# Mutations at the interface of a minibinder and a Zn-ribbon OB-fold protein

The binder covers a surface of β-strands and loops on a bacterial Zn-ribbon domain-containing OB-fold protein. This surface offers exposed strand edges, a leucine-rich patch and arginine-bearing loops. All structures and binding outcomes described here are computed, not measured.

Target sequence: MTPSARNDDHIAWPGAIPLTSLYTAGLGGHIFFDALKRHGKLVGTRCRACKQVYLPARCFCERCFGALTEEVEVKPTGRLVSYTICQVDRDRRPLRRPRALALVRLDGATTVLLHYLLDVTEPDQISVGRRVEAIIKPKRRRIGSILDIEGFRIVK

Starting binder, 89 residues: DEEKVVTIYITSKDEEGNIKEEVFKFKDSKNVKSKINFSQLLEVADSYGLTPEEVYELIKKYPKEKNFKVFIKYVMLDILENLSFSYQS

Structure prediction before any mutation:
């Protein structure tokens, strides 16, 4: 069983911990983070059967029960799916300036990314559906982490 | 404008196969500063390969938040900043 959120008020979890794709699968995460670290590019994997494009990359399509071997470069542009503007940090301490988080779907990917939304401190600066662009750190500052992306910035 | 109650039921099995259920209740209201809902948390968890138990631990880490919009902010910040979401070495 997996968590469920039908009607936004239900979640069901199995009693056992399934393996995570980031720690144990290895190869899918390696594909994504190596491309990001070395080349500043976002690389996912495509399932030819169901047409999913996973970003970050996965080695296995759970919908089609098959290995994923086709790597696809995804442009660092997309649309804002959702956001939240935070006034506190993780430790519940006030931030000097508000900062925003974004859920983004990049053009050509079927999954979402979570990251900082740069230069947004108030809701009148943003709306769902706005176009955004990933800002990727220069090579010297990339370590193979999701934080090699500095965040997303609104375009236009 | 109206407050709603968001109730999250977390169902698990113990080693004997018995069903256990935990209930978390939040107040949620319209908020122009936050558009993130619970199904989007699950979508992010799927994208980043978080297991159901990892999501459960995140929910339990912030149990004192009764306001859903505040709760979801802490969970999303934790995912982005604290979970070991990298392939380093």
């Amino acid at each position: 069983m997996t968590p469920s959120a039908r009607n936004d008020d239900h979640i069901a979890w199995p009693g056992a911990i399934p393996l995570t794709s980031l720690y144990t699968a290895g190869l899918g995460g390696h594909i994504f983070f190596d491309a990001l670290k070395r080349h500043g590019k976002l690389v996912g994997t495509r399932c030819r059967a169901c047409k999913q494009v996973y970003l970050p990359a996965r080695c296995f399509c759970e919908r089609c029960f098959g290995a994923l071997t086709e790597e696809v470069e995804v442009k660092p542009t997309g649309r804002l799916v959702s956001y939240t503007i935070c006034q506190v940090d993780r430790d519940r301490r006030p931030l000097r300036r508000p900062r925003a988080l974004a859920l983004v779907r990049l053009d050509g990917a079927t999954t979402v990314l979570l990251h900082y939304l740069l230069d947004v401190t108030e809701p009148d600066q943003i709306s769902v559906g706005r176009r955004v662009e990933a800002i990727i750190k220069p090579k010297r500052r990339r370590i193979g982490s999701i934080l090699d992306i500095e965040g997303f910035r609104i375009v236009k | 404008d109206e407050e709603k109650v968001v109730t999250i039921y977390i169902t698990s099995k113990d080693e004997e196969g018995n069903i256990k259920e935990e209930v978390f209740k939040f107040k949620d209201s319209k908020n122009v500063k936050s558009k993130i809902n619970f199904s989007q948390l699950l979508e992010v968890a799927d994208s980043y390969g978080l297991t159901p138990e990892e999501v459960y631990e995140l929910i339990k880490k912030y149990p004192k938040e009764k306001n859903f919009k505040v709760f979801i902010k802490y969970v999303m910040l934790d995912i982005l900043e604290n979970l070991s979401f990298s392939y380093q070495s």

Each mutant is built on, and compared with, the best design so far, called the template. Mutations are always in the binder, and the residues they contact belong to the target.

## The strand-pairing loop and helix 3

Lys33 to Tyr is combined with Glu53 to Asp. Lys33, in a loop, pairs with the backbone of target Ile85 and touches Pro123, while Glu53 in helix 2 touches target Ile17. The predicted effect is a much looser hold. Tyr33 adds packing against target Ile85 and Gln87, but Asp53 has no lasting partner, the binder shifts, and its Val32 leaves target Tyr83 and Pro123. The shift may be the cost, though neither mutation can be singled out.

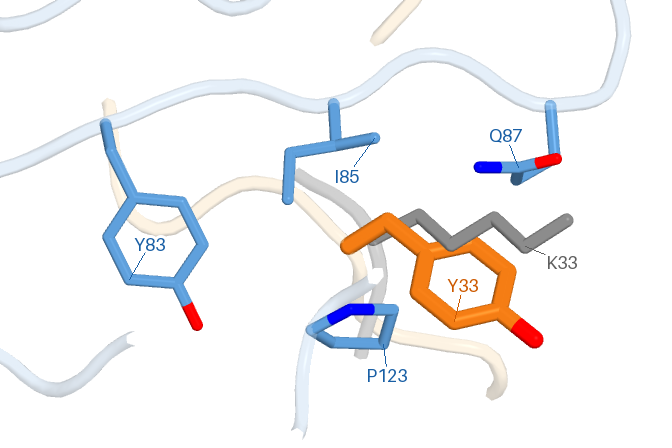
Lys33 to Tyr beside target Tyr83, Ile85, Gln87 and Pro123, with the old side chain gray, the new one orange and target residues blue. Throughout, dashed lines are the polar contacts of just the one model drawn; the text goes by what most predictions agree on, which may be fewer bonds.

Thr11 to Ile alters a strand 1 residue paired with target Trp13. With it come Leu77 to Met and Glu81 to Met in helix 3, where Leu77 touches target Cys86, Arg90 and Leu101, and Glu81 bonds to Arg90 and Tyr116. There is reason to expect about the same binding, and the template stays. Both methionines touch target Arg90, and a new salt bridge from binder Asp78 may replace that of Glu81.

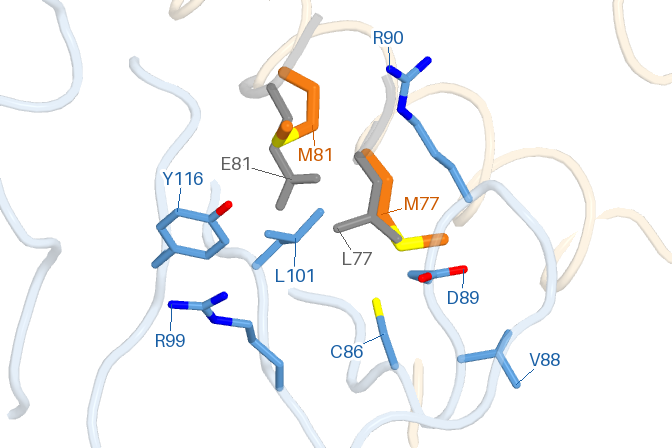
Leu77 to Met and Glu81 to Met near target Cys86, Arg90, Leu101 and Tyr116.

Tyr9 to Phe, Asp78 to Gln and Asn82 to Glu come together. Tyr9 touches target His10 and pairs with Ile11; Asp78 grazes target Arg90, and Asn82 hydrogen-bonds to it. This mutant is modelled as affinity-lowering. Gln78 bonds to Arg90, but Phe9 and Glu82 disengage as the binder shifts. Lost pairing along strand 1 is a plausible cause.

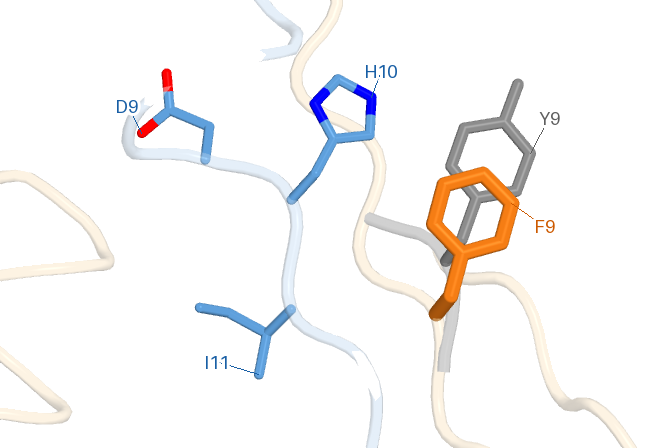
Tyr9 to Phe beside target Asp9, His10 and Ile11.

Glu54 to Gln, Leu80 to Val and Tyr87 to Phe follow. Glu54 grazes target Tyr23, Leu80 rests on target Leu114, His115 and Tyr116, and Tyr87 touches target His30 and Phe33. In the prediction, the set seems to hurt binding greatly. Gln54 bonds to target Leu22, Phe87 touches Ala25 and Phe33, and Val80 keeps the same neighbours. Valine, shorter and less suited to helices, may fill that site poorly.

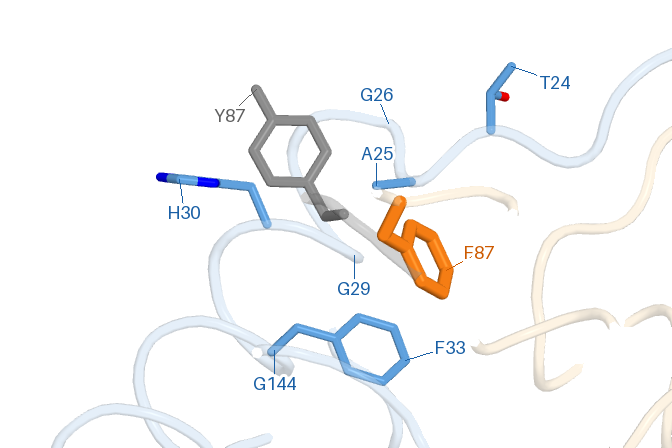
Tyr87 to Phe near target Ala25, His30 and Phe33.

## The leucine-rich patch and the strand edges

Lys13 to Thr, Ile36 to Phe and Tyr87 to Gln are made together. Lys13 grazes target Gly15, loop residue Ile36 contacts target Ser82, Tyr83 and Thr84, and Tyr87 touches His30 and Phe33. Introducing them is predicted to raise binding, and this mutant becomes the template. Phe36 reaches target Leu101 and Leu114, whereas Thr13 stays peripheral and Gln87 has no stable contact. The larger ring probably covers more hydrophobic surface, although its contribution is not isolated.

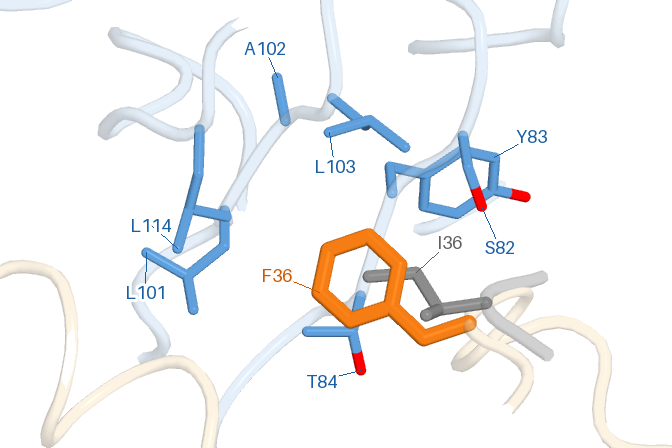
Ile36 to Phe among target Tyr83, Thr84, Leu101 and Leu114.

Tyr9 to Lys, Ser47 to Gln and Gln88 to Ser come next. Tyr9 touches target His10, Ser47 in helix 1 bonds to the target's Val112 backbone, and Gln88 grazes Gly144. What they do to computed binding is weaken it sharply. Lys9 pairs with target Ile11, but Gln47 trades its hydrogen bond for contact with Thr111. Binder Glu43, Asp46 and Tyr48 each lose an interaction, suggesting that the longer side chain unsettles helix 1.

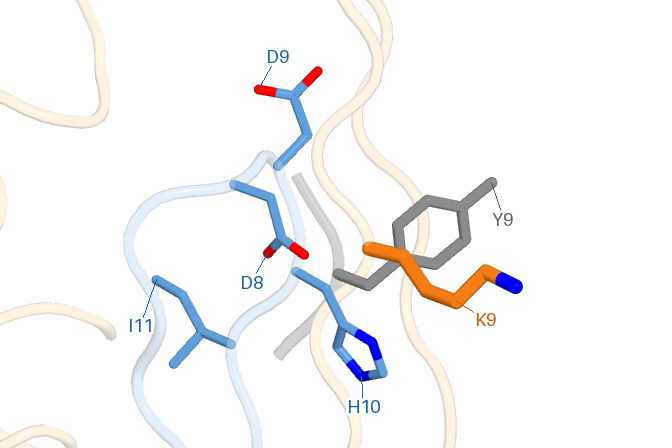
Tyr9 to Lys beside target Asp8, Asp9, His10 and Ile11.

Lys33 to Tyr, beside target Ile85 and Pro123, is now paired with Phe85 to Glu, at a helix 3 position lacking a regular partner. The predicted hold is tighter, and both mutations enter the template. Tyr33 adds packing on target Ile85, Glu85 forms a salt bridge with target Arg90, and binder Gln87 bonds to target Ser145 and Ile146. Both packing and charge may help, and the earlier result with Tyr33 suggests that the accompanying mutation matters.

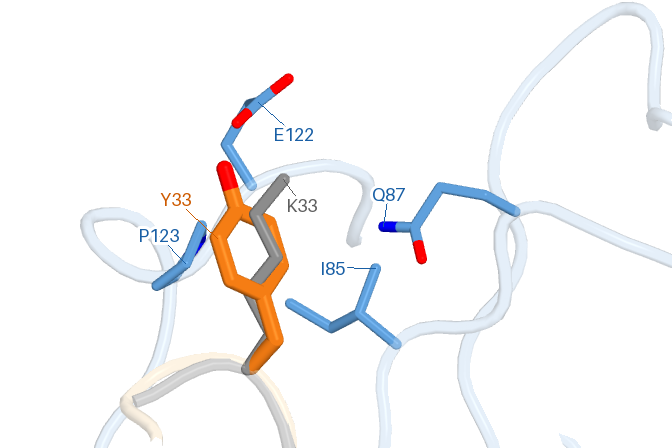
Lys33 to Tyr near target Ile85, Gln87, Glu122 and Pro123.

## Helix 2, strand 1 and the loop

Glu53 to Asn accompanies Asn82 to Asp. In this template Glu53 lies against target Trp13 and Pro18, and Asn82 contacts target Tyr23 and Arg90. Binding is expected to be neither stronger nor weaker, so the template stays. Asn53 only brushes the target, while Asp82 forms a salt bridge with Arg90, possibly offsetting the lost packing.

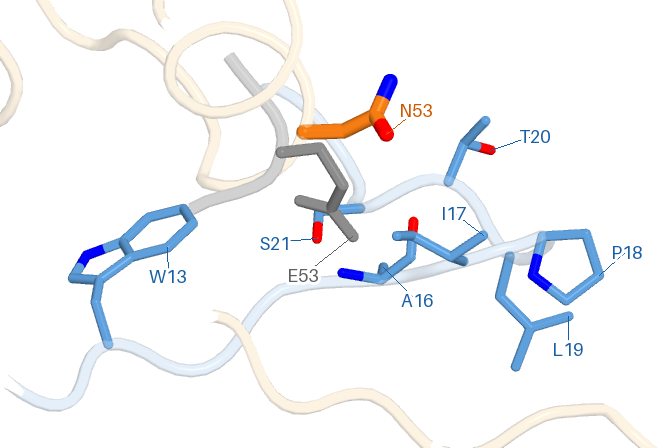
Glu53 to Asn near target Trp13, Ala16, Pro18 and Leu19.

Ser12 to Ala, Tyr33 to Asn and Ser47 to Asn replace residues that contact, respectively, target Trp13, Ile85 with Pro123, and Val112. The mutant is predicted to be affinity-lowering. Asn47 keeps its hydrogen bond and adds one to target Arg58, but Ala12 disengages and Asn33 retains only backbone pairing. The lost packing may outweigh the added bond.

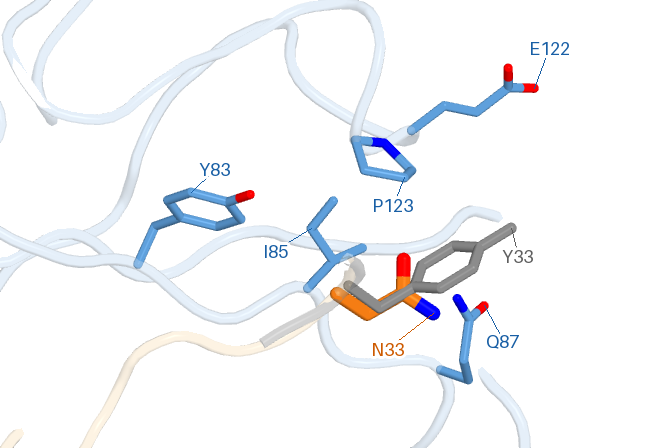
Tyr33 to Asn beside target Tyr83, Ile85 and Pro123.

Thr7 to Ile and Tyr56 to Leu alter a residue grazing target Asp8 and Asp9 and another resting on Trp13. The pair seems not to matter for modelled binding and is not kept. Ile7 remains marginal and Leu56 makes no lasting contact, so the Tyr56 ring appears dispensable.

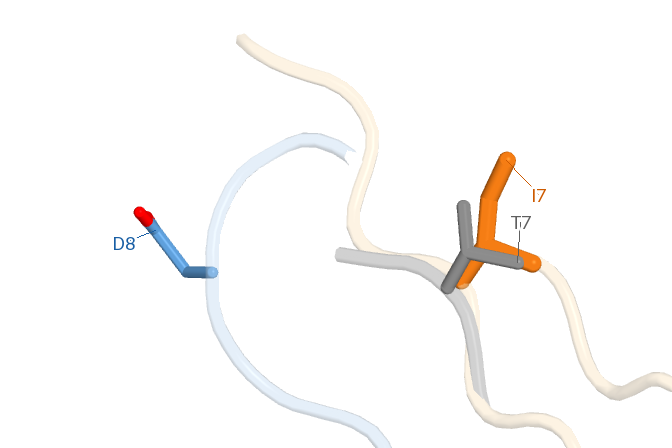
Thr7 to Ile beside target Asp8.

Phe36 to Met joins Pro52 to Gln and Glu53 to Lys. Phe36 covers target Ser82 through Thr84 and Leu101, Pro52 touches Pro3, and Glu53 touches Trp13 and Pro18. Introducing these is predicted to leave binding intact, and the template is unchanged. Met36 reproduces the ring's contacts, while Gln52 and Lys53 make little or none. Methionine apparently serves here, and this end of helix 2 seems tolerant.

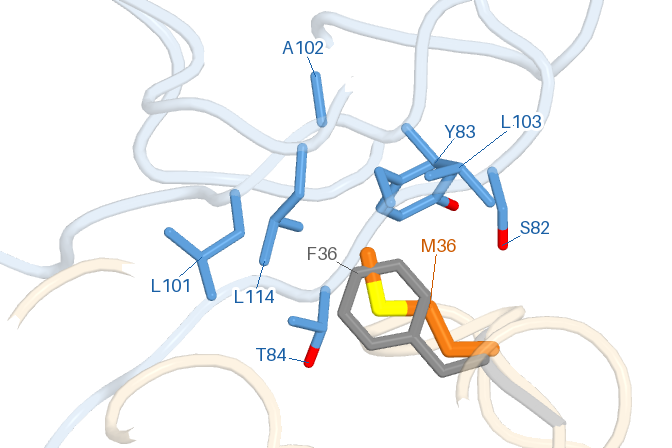
Phe36 to Met among target Ser82, Tyr83, Thr84 and Leu101.

Tyr33 to Lys, Phe36 to Ile and Glu85 to Phe restore starting residues at positions touching target Ile85, Leu101 and Arg90, respectively. What this does to predicted binding is weaken it. Lys33 keeps its backbone pairing and Ile36 reaches target Leu103, but those three side-chain contacts vanish, as do the hydrogen bonds of binder Gln87. These losses probably act together.

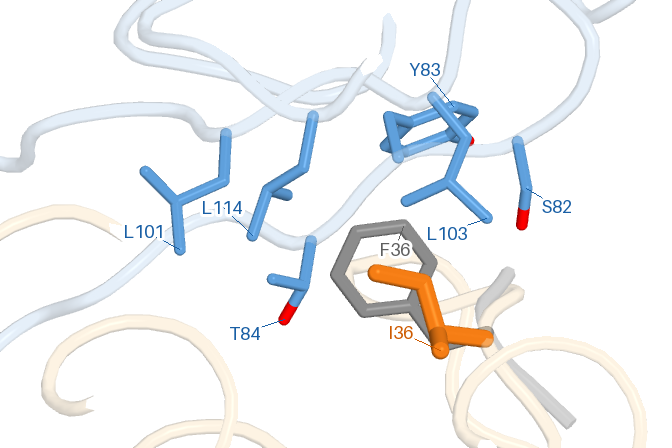
Phe36 to Ile near target Tyr83, Thr84, Leu101 and Leu103.

## The helices over the target's sheet and arginine loop

Gln40 to Ser comes with Glu53 to Phe. Gln40 in helix 1 bonds to target Ser82 and touches Leu103; Glu53 rests on Trp13 and Pro18. The computed hold is looser. Both new residues merely skim the target, and binder Glu81 and Asn82 lose hydrogen bonds. Serine is probably too short to stand in for glutamine.

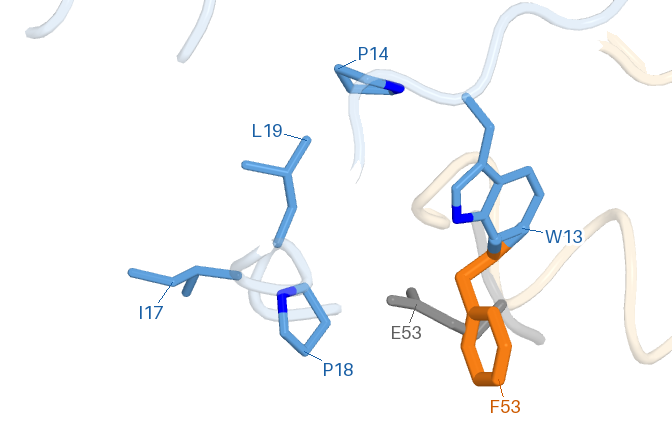
Glu53 to Phe near target Trp13, Ile17 and Pro18.

Tyr62 to Phe changes a loop residue grazing target Arg90 and Arg92, and Leu80 to Ala changes one seated on His115, Tyr116 and Ile146. There is reason to expect far weaker binding. Phe62 has no stable partner, Ala80 moves onto target Leu101 and Leu114, and the binder shifts, losing contacts at its Val32 and Tyr33. As with valine, a smaller residue 80 may fail to seat helix 3.

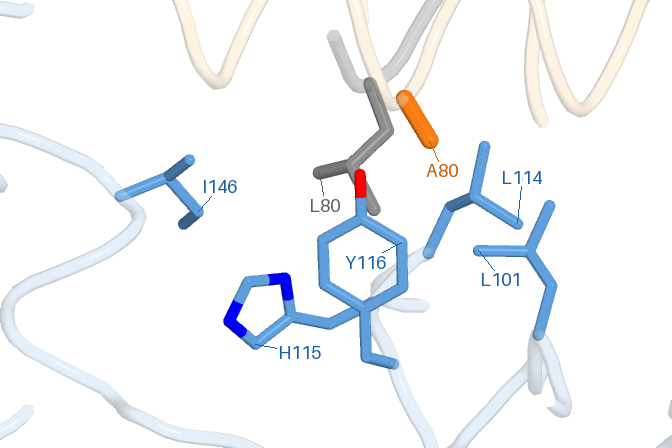
Leu80 to Ala among target Leu101, Leu114, His115, Tyr116 and Ile146.

Tyr9 to Met is combined with Glu81 to Arg. Tyr9 contacts target Asp8, His10 and Ile11, and Glu81 bonds to Arg90 and Tyr116. The mutant is modelled as affinity-lowering. Met9 keeps only His10, Arg81 disengages, and binder Leu77, Asp78 and Asn82 all lose target Arg90. Repulsion between the arginines is a likely contributor.

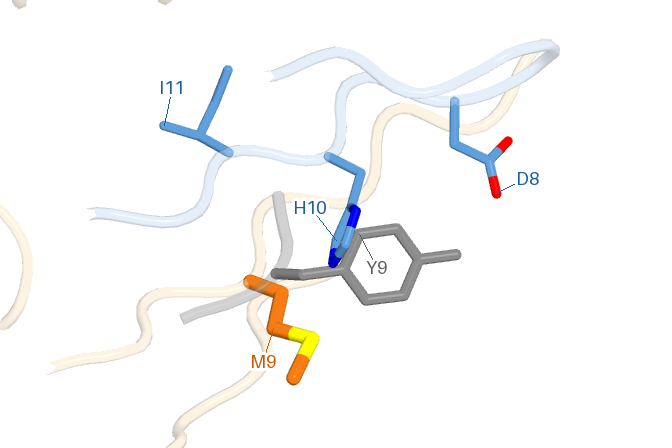
Tyr9 to Met beside target Asp8, His10 and Ile11.

Val44 to Met alters a helix 1 contact with target Leu114, while Glu81 to Asp shortens the partner of target Arg90 and Tyr116. The pair seems to hurt predicted binding severely. Yet Asp81 keeps its interactions and Met44 adds target Leu103, so the contacts do not explain the result.

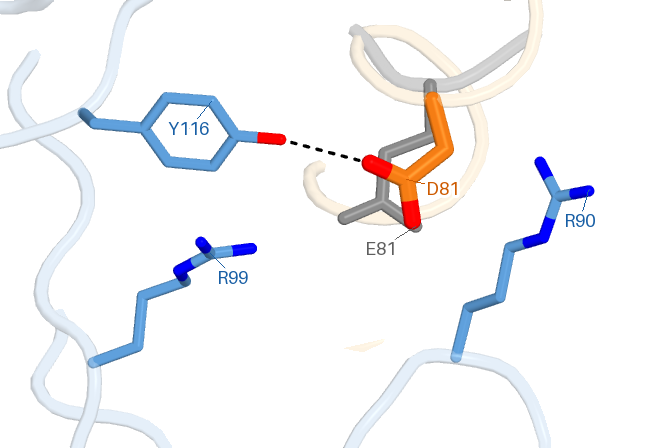
Glu81 to Asp near target Arg90, Arg99 and Tyr116.

Tyr62 to Phe, Lys73 to Thr and Gln88 to Asp are made together. Lys73 in helix 3 touches target Cys86, while Tyr62 grazes Arg90 and Arg92, and Gln88 grazes Ile143 and Leu147. Introducing them is expected to lower binding. Phe62 meets target Arg90, Thr73 bonds to Thr84, and Asp88 is unengaged. Binder Val32 and Tyr33 lose existing contacts, suggesting a disturbed loop.

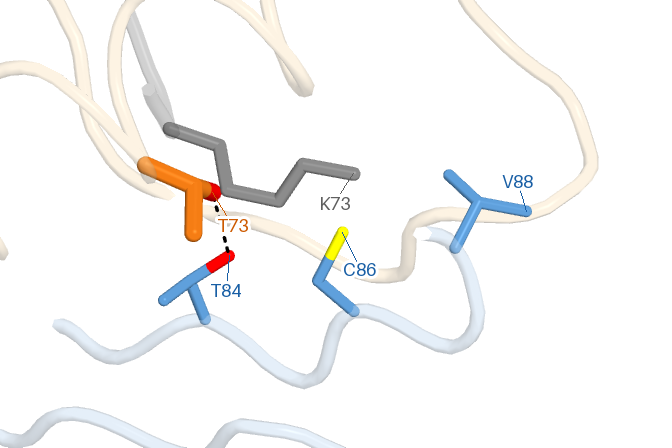
Lys73 to Thr beside target Thr84, Cys86 and Val88.

## The whole interface

The best design carries Lys13 to Thr, Lys33 to Tyr, Ile36 to Phe, Phe85 to Glu and Tyr87 to Gln. It is predicted to bind better than the start, with a confidently modelled interface.

Final sequence: DEEKVVTIYITSTDEEGNIKEEVFKFKDSKNVYSKFNFSQLLEVADSYGLTPEEVYELIKKYPKEKNFKVFIKYVMLDILENLSESQQS

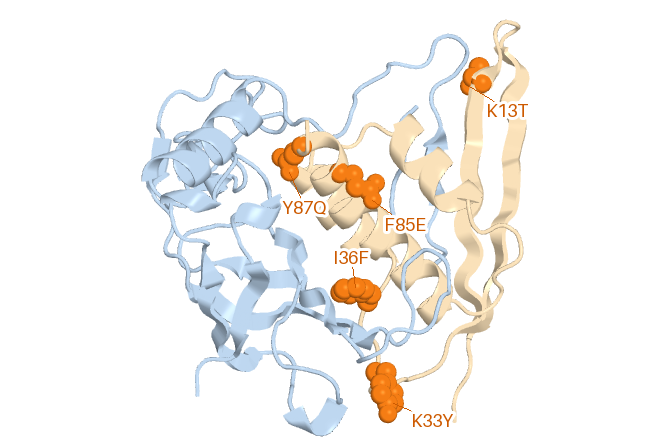
The final complex, with the target pale blue, the binder pale orange and side chains that differ from the start as orange spheres.

The predictions favor backbone pairing along two target strands: binder residues 9 and 11 with target Ile11 and Trp13, and binder loop 32–36 with target Ser82 through Ile85. In that loop they favor tyrosine at 33 and a large hydrophobic side chain, phenylalanine or methionine, at 36. Helix 3 fares best with leucine at 80 and acidic residues at 78, 81 and 85 around target Arg90. Helix 1 fares best with Gln40, Val44 and Ser47, whereas binder positions 7, 52 and 56 appear tolerant.

The predictions disfavor shrinking binder residues 40 or 80, enlarging 44 or 47, replacing Tyr9, and placing arginine or aspartate at 81. Because every mutant combines mutations, these single-position preferences remain inferences.